# A minibinder at the surface of TssJ

The target is TssJ, a lipoprotein of the type VI secretion system: MLHRRDFLMVIGATGLISGCMSGPPKSSTVTVAAVGQAGMNLAADGGERPVTLLILRLKDVGKFNAADSFALQDPAATLGADLVGSDQITIAPGKSASKTVAFPPEATFLGLVALFREPGGRTWRRTAQIRPESTVTANVTLNRGGMALALA

The starting design is a minibinder of 76 residues: MEELKRKLFDIFKNGNMEELLKRPKEIKEIVAEEAGISVDEVEAQAPDNFDAEKGELVFIYWTKDGQNRTVIIKLQ

Backbone model:
């Protein structure tokens, strides 16, 4: 999802001044950078599995906030027109993973779903507003208390 | 301690989350100090909010009793 050209050149290498924003709005770039701490996804038998983290590009968070985690495993069916796109990463205990995703301008919210084996009362869902044309890092930590998110 | 706080801010600003895996004791110590509790009481911690303009990083931490709490770490 790239802005086609216009204009500038490159002349000044950096998006500089001539950064006249005369075209249609451009996509945002969101990098989801996640770590998984040991204990984040224990089963009752003591076994532990990686967590799938869904990365959802959303127009609105109403249906997203109303859904349960099982419904959100099929985000297209659950969210319908609110869903612009979906991606995922898998994080193993004690490991990190990252993915960079383009958000078209109509996708103004990031939706994150951590698919814990036993969600319980842990935080398994978070959202954040994504402004058009922004560059955002979504720092995600998965641990025994659930998912935490710090946007940068 | 101030140098370590600056390193944490750089980690979250740049998305270098693997660096957290290298420093679990140091992060626990910062969280414990800012929360005014002993390191042994911190069972787990995670960053939950970051405001680079204010120089604030919010951590959620969990204590041995299973409760979670927050602490704000400020870079002056």
């Amino acid at each position: 999802m790239l802005h086609r050209r216009d204009f500038l050149m490159v002349i000044g290498a950096t998006g500089l001044i001539s950064g006249c924003m005369s075209g249609p709005p451009k996509s945002s770039t969101v990098t989801v950078a996640a770590v998984g701490q040991a204990g984040m996804n224990l089963a009752a038998d003591g076994g532990e599995r990686p967590v799938t983290l869904l990365i959802l590009r959303l127009k609105d968070v109403g249906k997203f906030n109303a859904a349960d985690s099982f419904a959100l495993q099929d985000p297209a069916a659950t969210l319908g027109a609110d869903l612009v796109g979906s991606d995922q990463i898998t994080i193993a205990p004690g490991k990190s993973a990252s993915k960079t995703v383009a958000f078209p301008p109509e996708a103004t919210f990031l939706g994150l779903v951590a698919l814990f084996r036993e969600p319980g009362g842990r935080t398994w869902r978070r959202t954040a507003q994504i402004r058009p044309e922004s560059t955002v890092t979504a720092n995600v930590t998965l641990n025994r208390g659930g998912m935490a998110l710090a946007l940068a | 301690m101030e140098e370590l706080k600056r390193k944490l801010f750089d980690i979250f600003k740049n998305g270098n989350m693997e660096e957290l895996l290298k420093r679990p004791k140091e992060i626990k110590e910062i969280v414990a100090e800012e929360a005014g509790i002993s390191v042994d009481e911190v069972e787990a911690q995670a960053p939950d909010n970051f405001d680079a303009e204010k120089g604030e990083l919010v951590f959620i931490y969990w204590t041995k009793d299973g409760q979670n709490r927050t602490v704000i770490i400020k870079l002056q």

The site spans several target strands and their adjoining loops. From the binder's helices, Phe12 meets target Asn139, Met17 covers target Ala33, Val35 and Asn139, and Leu21 lies against target Gly94 and Lys95. In a binder loop, Glu43 forms a salt bridge with target Arg144, and Gln45 makes a backbone hydrogen bond to target Gln37.

Along the binder's first strand, Ala46 rests on target Thr141, Asp48 pairs with target Arg126, and Phe50 meets target Ala152. On its second strand, Trp62 leans on target Asn143 and Gly145.

Every structure and binding outcome here is computed, and nothing has been measured. Each mutant is made from, and compared with, the best binder so far, called the reference.

## The binder's loop and first helix

Here Ser38→Lys and Gln45→Pro are examined together. Predicted binding to TssJ is greatly enhanced. Binder position 38 has no lasting target contact before or after. Pro45 gives up the backbone hydrogen bond and only grazes target Gln37 and Asn143, but binder Ala44 gains a backbone hydrogen bond to that asparagine, and binder Pro47 settles on target Thr141. Proline may stiffen the loop in a useful shape, though neither substitution is tested alone. This mutant becomes the reference.

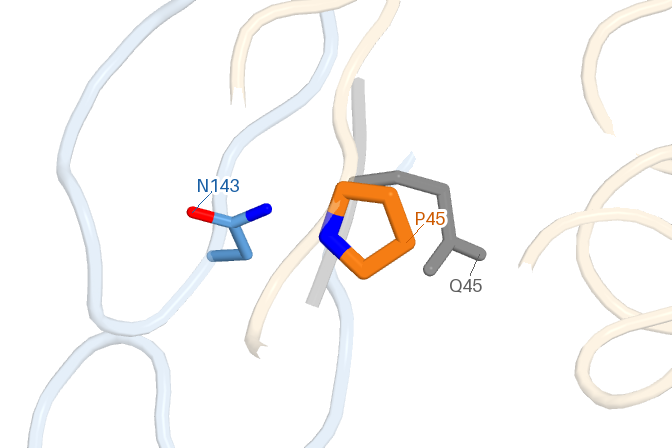
Gln45→Pro is shown beside target Asn143, with the old side chain gray, the new one orange and the target residue blue. The close-ups each come from a single predicted structure, whose polar contacts are dashed; some don't hold up in repeat predictions, and the text doesn't count them.

For the mutant with Lys13→Phe and Leu20→Gly, the predicted strength of binding shrinks sharply. Their faint contacts, with target Ala152 and Thr141 respectively, disappear. Binder Phe12 also loses its hold on target Asn139 and Ala150, although binder Leu21 and Phe50 pick up new packing. A flexible glycine may unsettle the second helix, but its effect cannot be separated from that of Phe13.

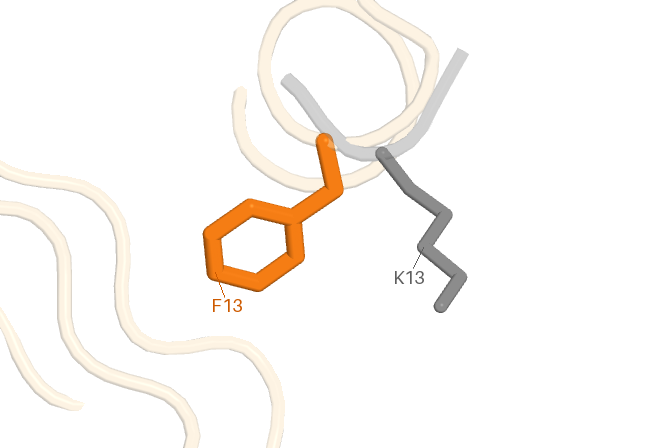
Lys13→Phe is shown with the old binder laid onto the new pose, and no target residue lies near enough to be drawn.

If Phe12→Ser goes ahead, the reference is expected to remain by far the better binder. Phe12 lies against target Asn139 and Ala150 and makes a backbone hydrogen bond to the former. With serine, the binder cannot be placed reliably. Serine has the same backbone groups, so the ring's bulk is probably what holds this region in position.

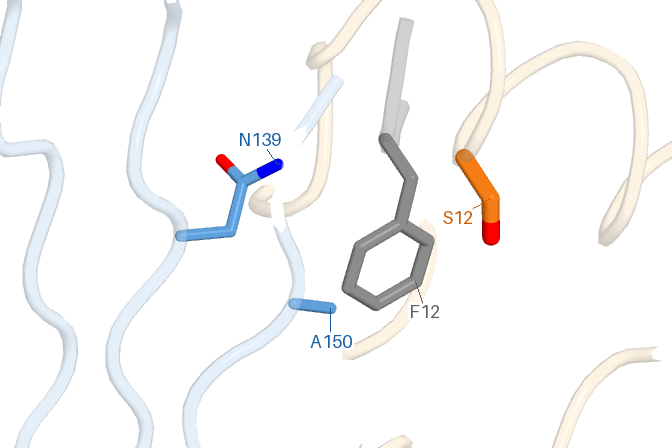
Phe12→Ser is shown with target Asn139 and Ala150.

Here Glu43→Asp and Pro45→Asp are examined. Modelled binding is greatly diminished. In the reference, Glu43 pairs with target Arg144 and Pro45 skims target Gln37 and Asn143, whereas the mutant has no dependable docking arrangement. A shorter reach at position 43, a looser loop at position 45, or both could be responsible.

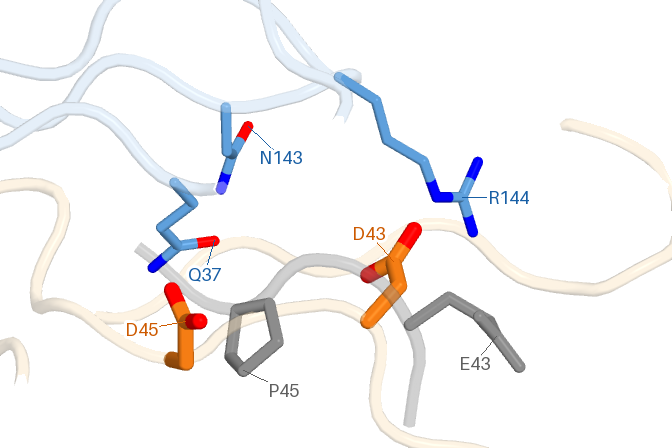
Glu43→Asp and Pro45→Asp are laid onto the reference pose, near target Gln37, Asn143 and Arg144.

## The second helix and the salt bridges

For the Glu18→Tyr mutant, the computed strength of binding shrinks. Glu18 only brushes target Val35 and Ser96. Tyrosine keeps just the touch on Ser96, while binder Pro45 gains a backbone hydrogen bond to target Gln37. These contacts do not explain the decline.

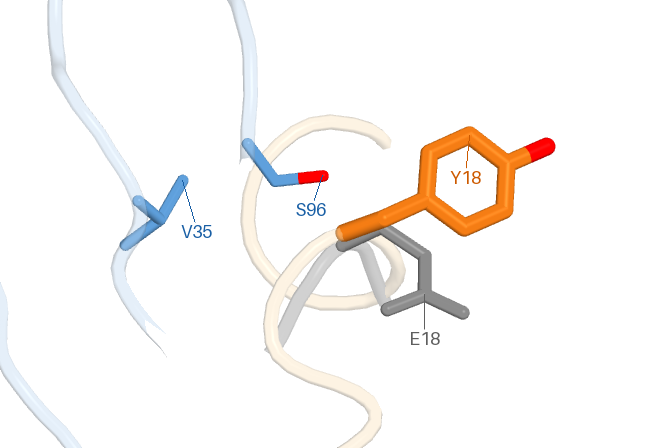
Glu18→Tyr appears beside target Val35 and Ser96.

If Met17→Tyr goes ahead, the reference is predicted to be much the better binder. Methionine's flexible, nonpolar chain spreads over target Ala33, Val35 and Asn139. Tyrosine yields no trustworthy model of the complex, perhaps because a broad, rigid ring cannot follow the same surface.

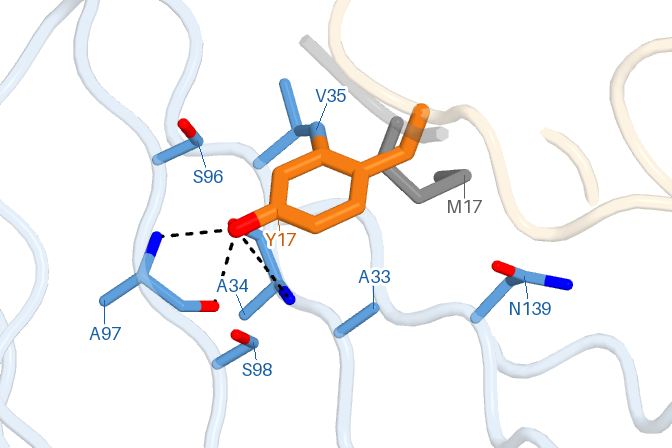
Met17→Tyr is shown among target residues including Ala33, Val35, Ser96 and Asn139.

Here Asp48→Thr is examined. Predicted binding is essentially unaffected. Aspartate forms a salt bridge with target Arg126, rests on target Ala148 and hydrogen-bonds to the backbone of target Leu149. Threonine only grazes these and target Ala150. The polar bonds may bring little net benefit, since a charged group must shed water to form them. The reference keeps Asp48.

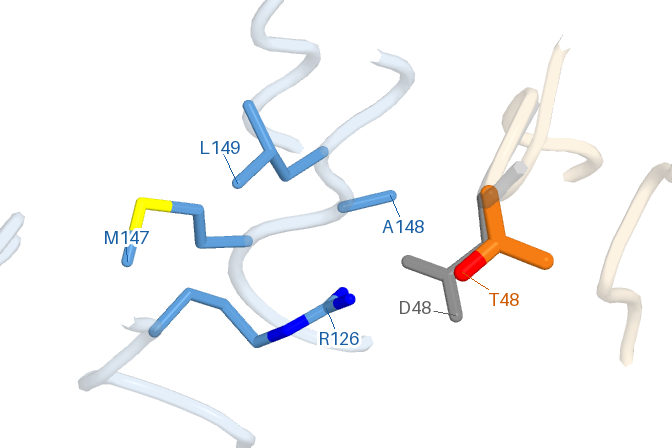
Asp48→Thr is shown with target Arg126, Met147, Ala148 and Leu149.

For the mutant with Met17→Gln and Glu18→Leu, the expected strength of binding falls steeply. Met17's packing and Glu18's light contacts, both around target Val35, give way to an uncertain placement of the binder. Glutamine resembles methionine in length, but its polar amide may suit this largely nonpolar patch poorly. Leu18 could equally be responsible.

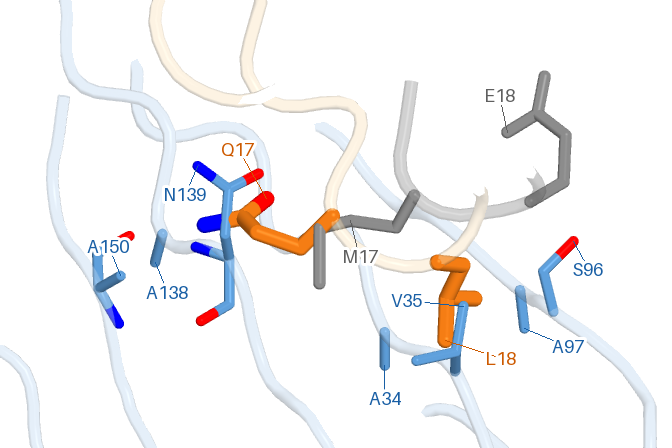
Met17→Gln and Glu18→Leu are overlaid on the reference pose, with target residues including Val35, Ser96 and Asn139.

If Glu43→His and Asp48→Leu go ahead, the reference is expected to bind far better than the mutant. The substitutions remove the acidic partners of target Arg144 and Arg126, and no convincing bound arrangement emerges. Lost charge pairing is a plausible cause, though this mutant cannot show which position matters more.

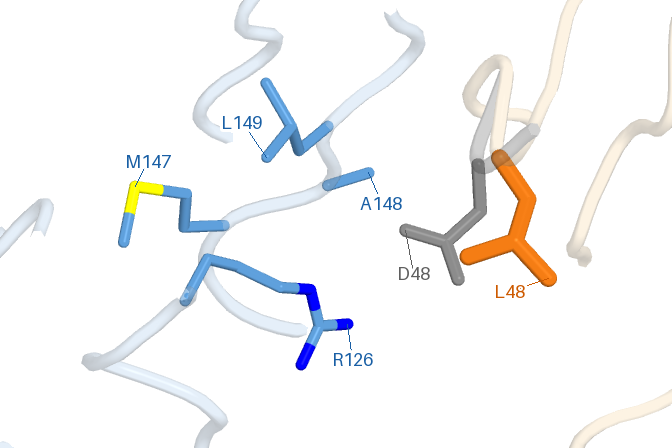
Asp48→Leu appears with target Arg126, Met147, Ala148 and Leu149.

Here Glu18→Leu is examined alone. Computed binding is greatly diminished. Leucine brushes target Val35 and Ser96 as glutamate does, while binder Pro47 leaves target Thr141. The local contacts offer little explanation. Because Leu18 is so costly by itself, its earlier pairing with Gln17 says little about glutamine.

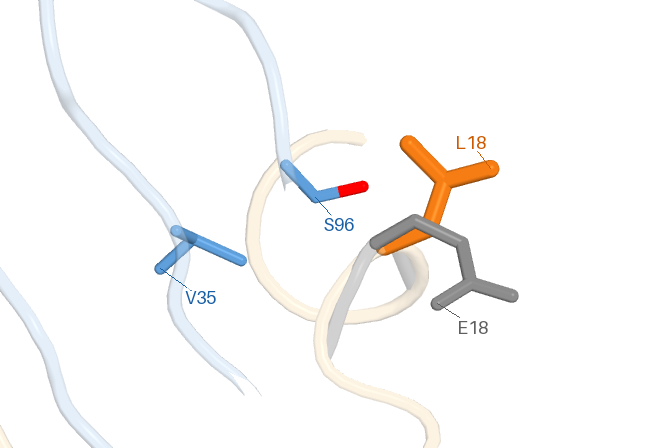
Glu18→Leu is shown beside target Val35 and Ser96.

## Around target Arg144 and Gln37

For the Glu43→Leu mutant, the predicted strength of binding shrinks drastically. Leucine cannot form the salt bridge to target Arg144, and the binder's position becomes uncertain. This single substitution suggests that the charge pair is an anchor, consistent with both earlier mutants that replace Glu43.

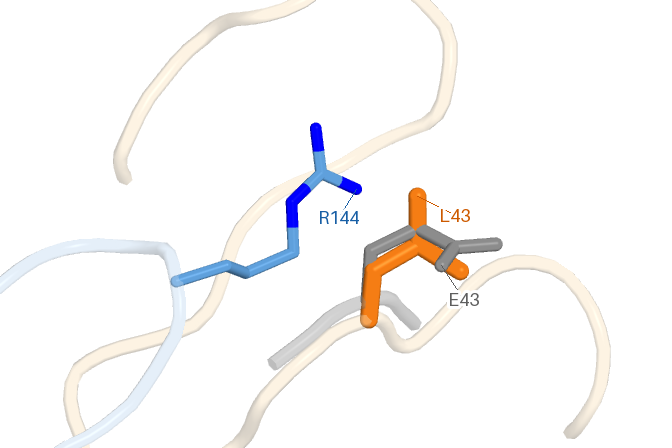
Glu43→Leu is shown with target Arg144.

If Ala44→Glu goes ahead, the reference is predicted to stay far ahead as a binder. Glutamate keeps the backbone hydrogen bond to target Asn143 and engages target Arg144 through a salt bridge, packing and a hydrogen bond to its backbone. Binder Trp62 also reaches that arginine, while binder Pro47 loses target Thr141. The contacts do not account for so large a decline, and they show that a busier interface need not be a better one.

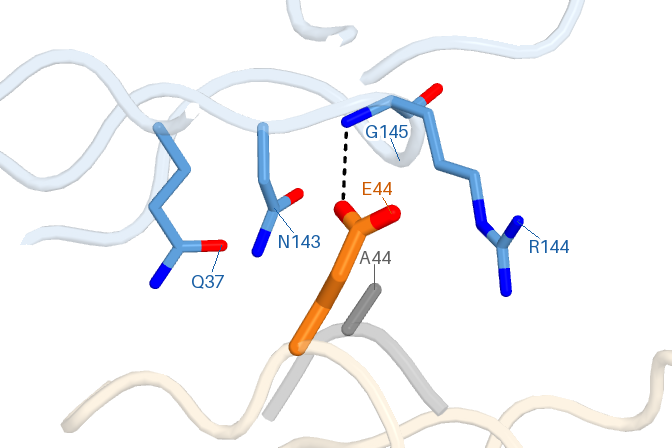
Ala44→Glu appears among target Gln37, Asn143, Arg144 and Gly145.

Here Pro24→Leu and Pro45→Gln are examined. Modelled binding is diminished. Leu24, in the third helix, reaches target Gln37 where proline has no lasting contact, and Gln45 makes backbone hydrogen bonds to target Gln37 and Asn143. Binder Met17 gains target Ala34, while binder Phe12 loses target Ala150. The contacts of binder Ala44 and Pro47 that arrived with Pro45 also vanish. This fits a loop-shaping role for that proline, although Leu24 clouds the comparison.

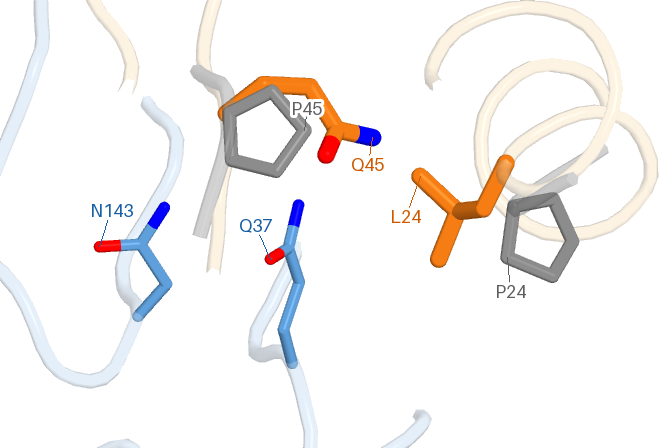
Pro24→Leu and Pro45→Gln are shown with target Gln37 and Asn143.

## Along the target's C-terminal strands

For the Lys13→Val mutant, the expected strength of binding persists at about the same level. Lysine's slight touch on target Ala152 disappears, as does the packing of binder Leu21 against target Gly94. Neither contact seems to carry much weight. The reference keeps Lys13.

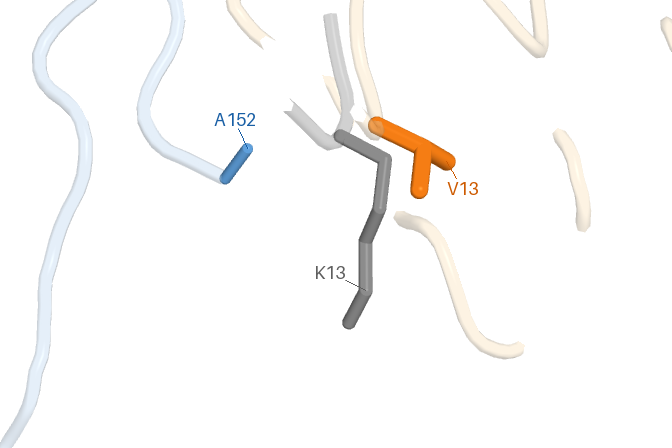
Lys13→Val is shown near target Ala152.

If Phe50→Gln goes ahead, the reference is computed to be much the stronger binder. The ring lies against target Ala152, whereas glutamine merely skims target Leu151. Binder Phe12 and Pro47 also lose their packing on target Ala150 and Thr141, respectively. The large nonpolar side chain probably braces the surrounding interface as well as making its own contact.

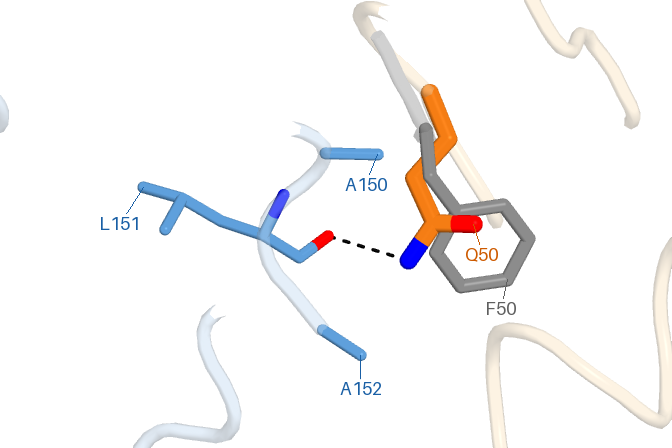
Phe50→Gln appears with target Ala150, Leu151 and Ala152.

Here Arg23→Pro and Ala46→Ser are examined. Predicted binding is greatly diminished. Pro23, in a loop, meets target Gln37 where arginine has no stable contact, and binder Leu20 gains a backbone hydrogen bond to the same residue. Ser46 trades alanine's packing on target Thr141 for glancing contacts with target Thr141, Asn143 and Ala148. Binder Phe12 loses its hydrogen bond, and binder Met17 and Phe50 leave target Ala33 and Ala152, respectively. Either substitution might shift how the binder sits.

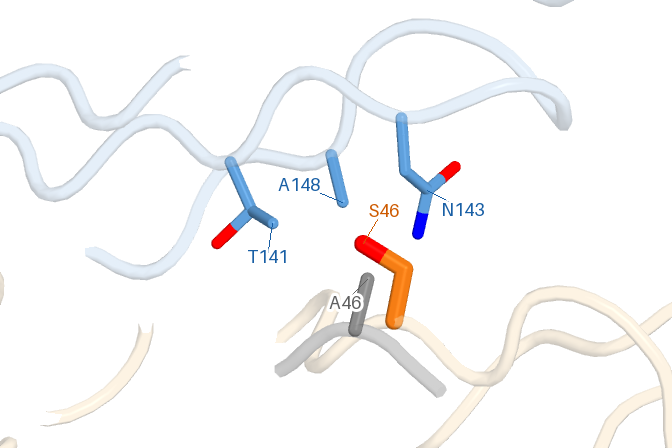
Ala46→Ser is shown with target Thr141, Asn143 and Ala148.

## The patch at target Val35 and the loop at target Asn143

For the Glu18→Val mutant, the modelled strength of binding shrinks. The light contacts with target Val35 and Ser96 remain, and binder Pro47 again leaves target Thr141. Tyrosine, leucine and valine all fare worse than glutamate, suggesting a preference for charge or polarity that the direct contacts do not reveal.

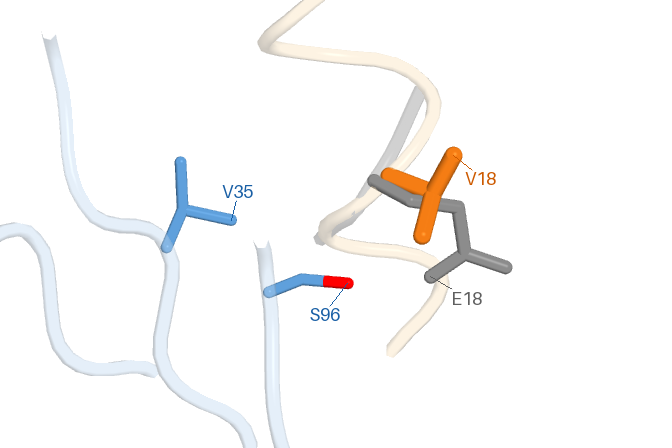
Glu18→Val appears beside target Val35 and Ser96.

If Glu18→Asp and Leu21→His go ahead, the reference is expected to be the better binder by a wide margin. Its Glu18 grazes the target and its Leu21 nestles against target Val35, Gly94 and Lys95, but the mutant cannot be docked with any certainty. The more polar histidine may spoil that packing, though the shorter acid at position 18 may also contribute.

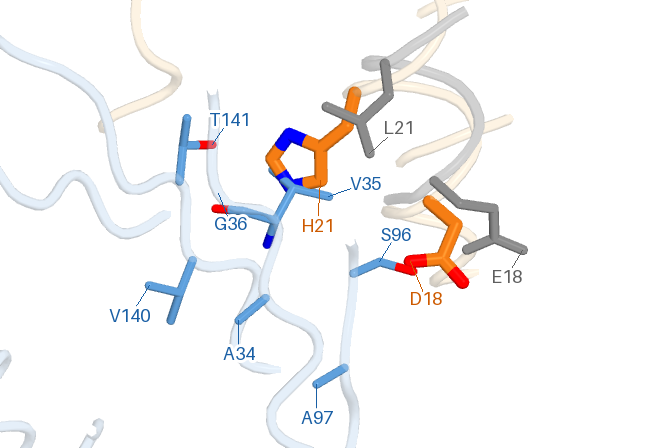
Glu18→Asp and Leu21→His are laid onto the reference pose, with target residues including Val35, Gly36, Ser96 and Thr141.

Here Ala44→Asp is examined. Predicted binding is enhanced, and this mutant becomes the reference. Aspartate keeps the backbone hydrogen bond to target Asn143 and adds a salt bridge to target Arg144. Binder Lys13 and Pro45 gain backbone hydrogen bonds to target Thr137 and Gln37, respectively, and binder Trp62 gains packing on target Asn143. Binder Phe12 loses target Ala150, and binder Pro47 loses target Thr141. Glutamate at position 44 also forms the bridge, so charge alone is not the explanation. The shorter chain may let the pair form while the rest of the binder sits more comfortably.

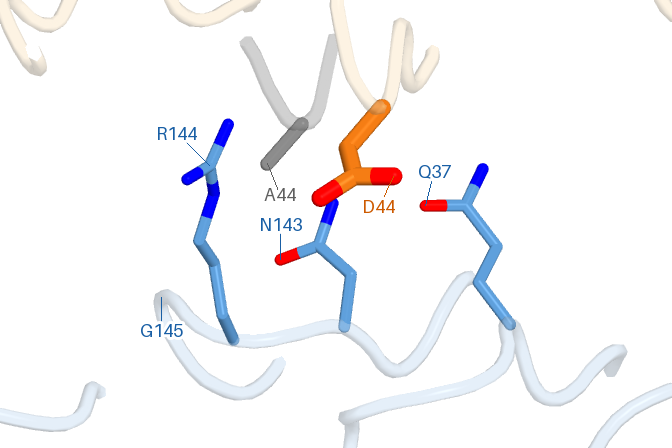
Ala44→Asp appears among target Gln37, Asn143, Arg144 and Gly145.

## The whole interface

The best design carries Ser38→Lys, Ala44→Asp and Gln45→Pro. It is predicted to bind far better than the starting design, and its interface is modelled with confidence.

Its sequence is: MEELKRKLFDIFKNGNMEELLKRPKEIKEIVAEEAGIKVDEVEDPAPDNFDAEKGELVFIYWTKDGQNRTVIIKLQ

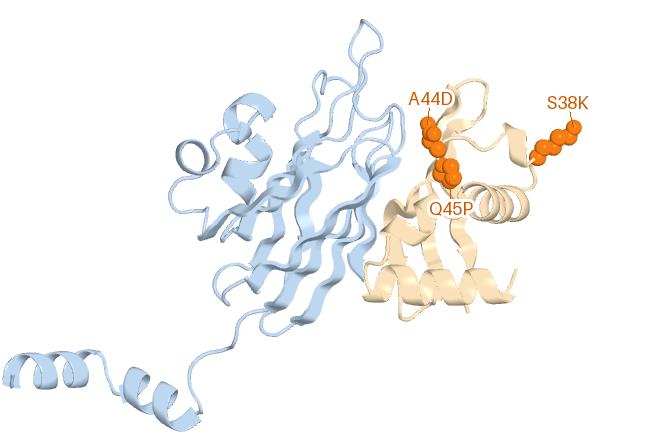
The final complex has TssJ in pale blue and the binder in pale orange, with side chains that differ from the start as orange spheres.

The predictions favor a binder that sets nonpolar side chains against the strands of TssJ: Phe12 at target Asn139, a flexible Met17 over target Ala33 and Val35, and Phe50 at target Ala152. Binder Leu21 and Ala46 also seem worth keeping, though they are only changed in pairs. In the binder's loop, the predictions favor Glu43 and a short acid, Asp44, both facing target Arg144, probably helped by proline at position 45. They also favor glutamate at binder position 18, despite its faint contacts.

The binder tolerates valine at position 13 and threonine at position 48 without predicted gain. The computed outcomes argue against serine or glutamine in place of the respective rings at 12 and 50, tyrosine at 17, hydrophobic residues at 18 or 43, and the longer acid at 44.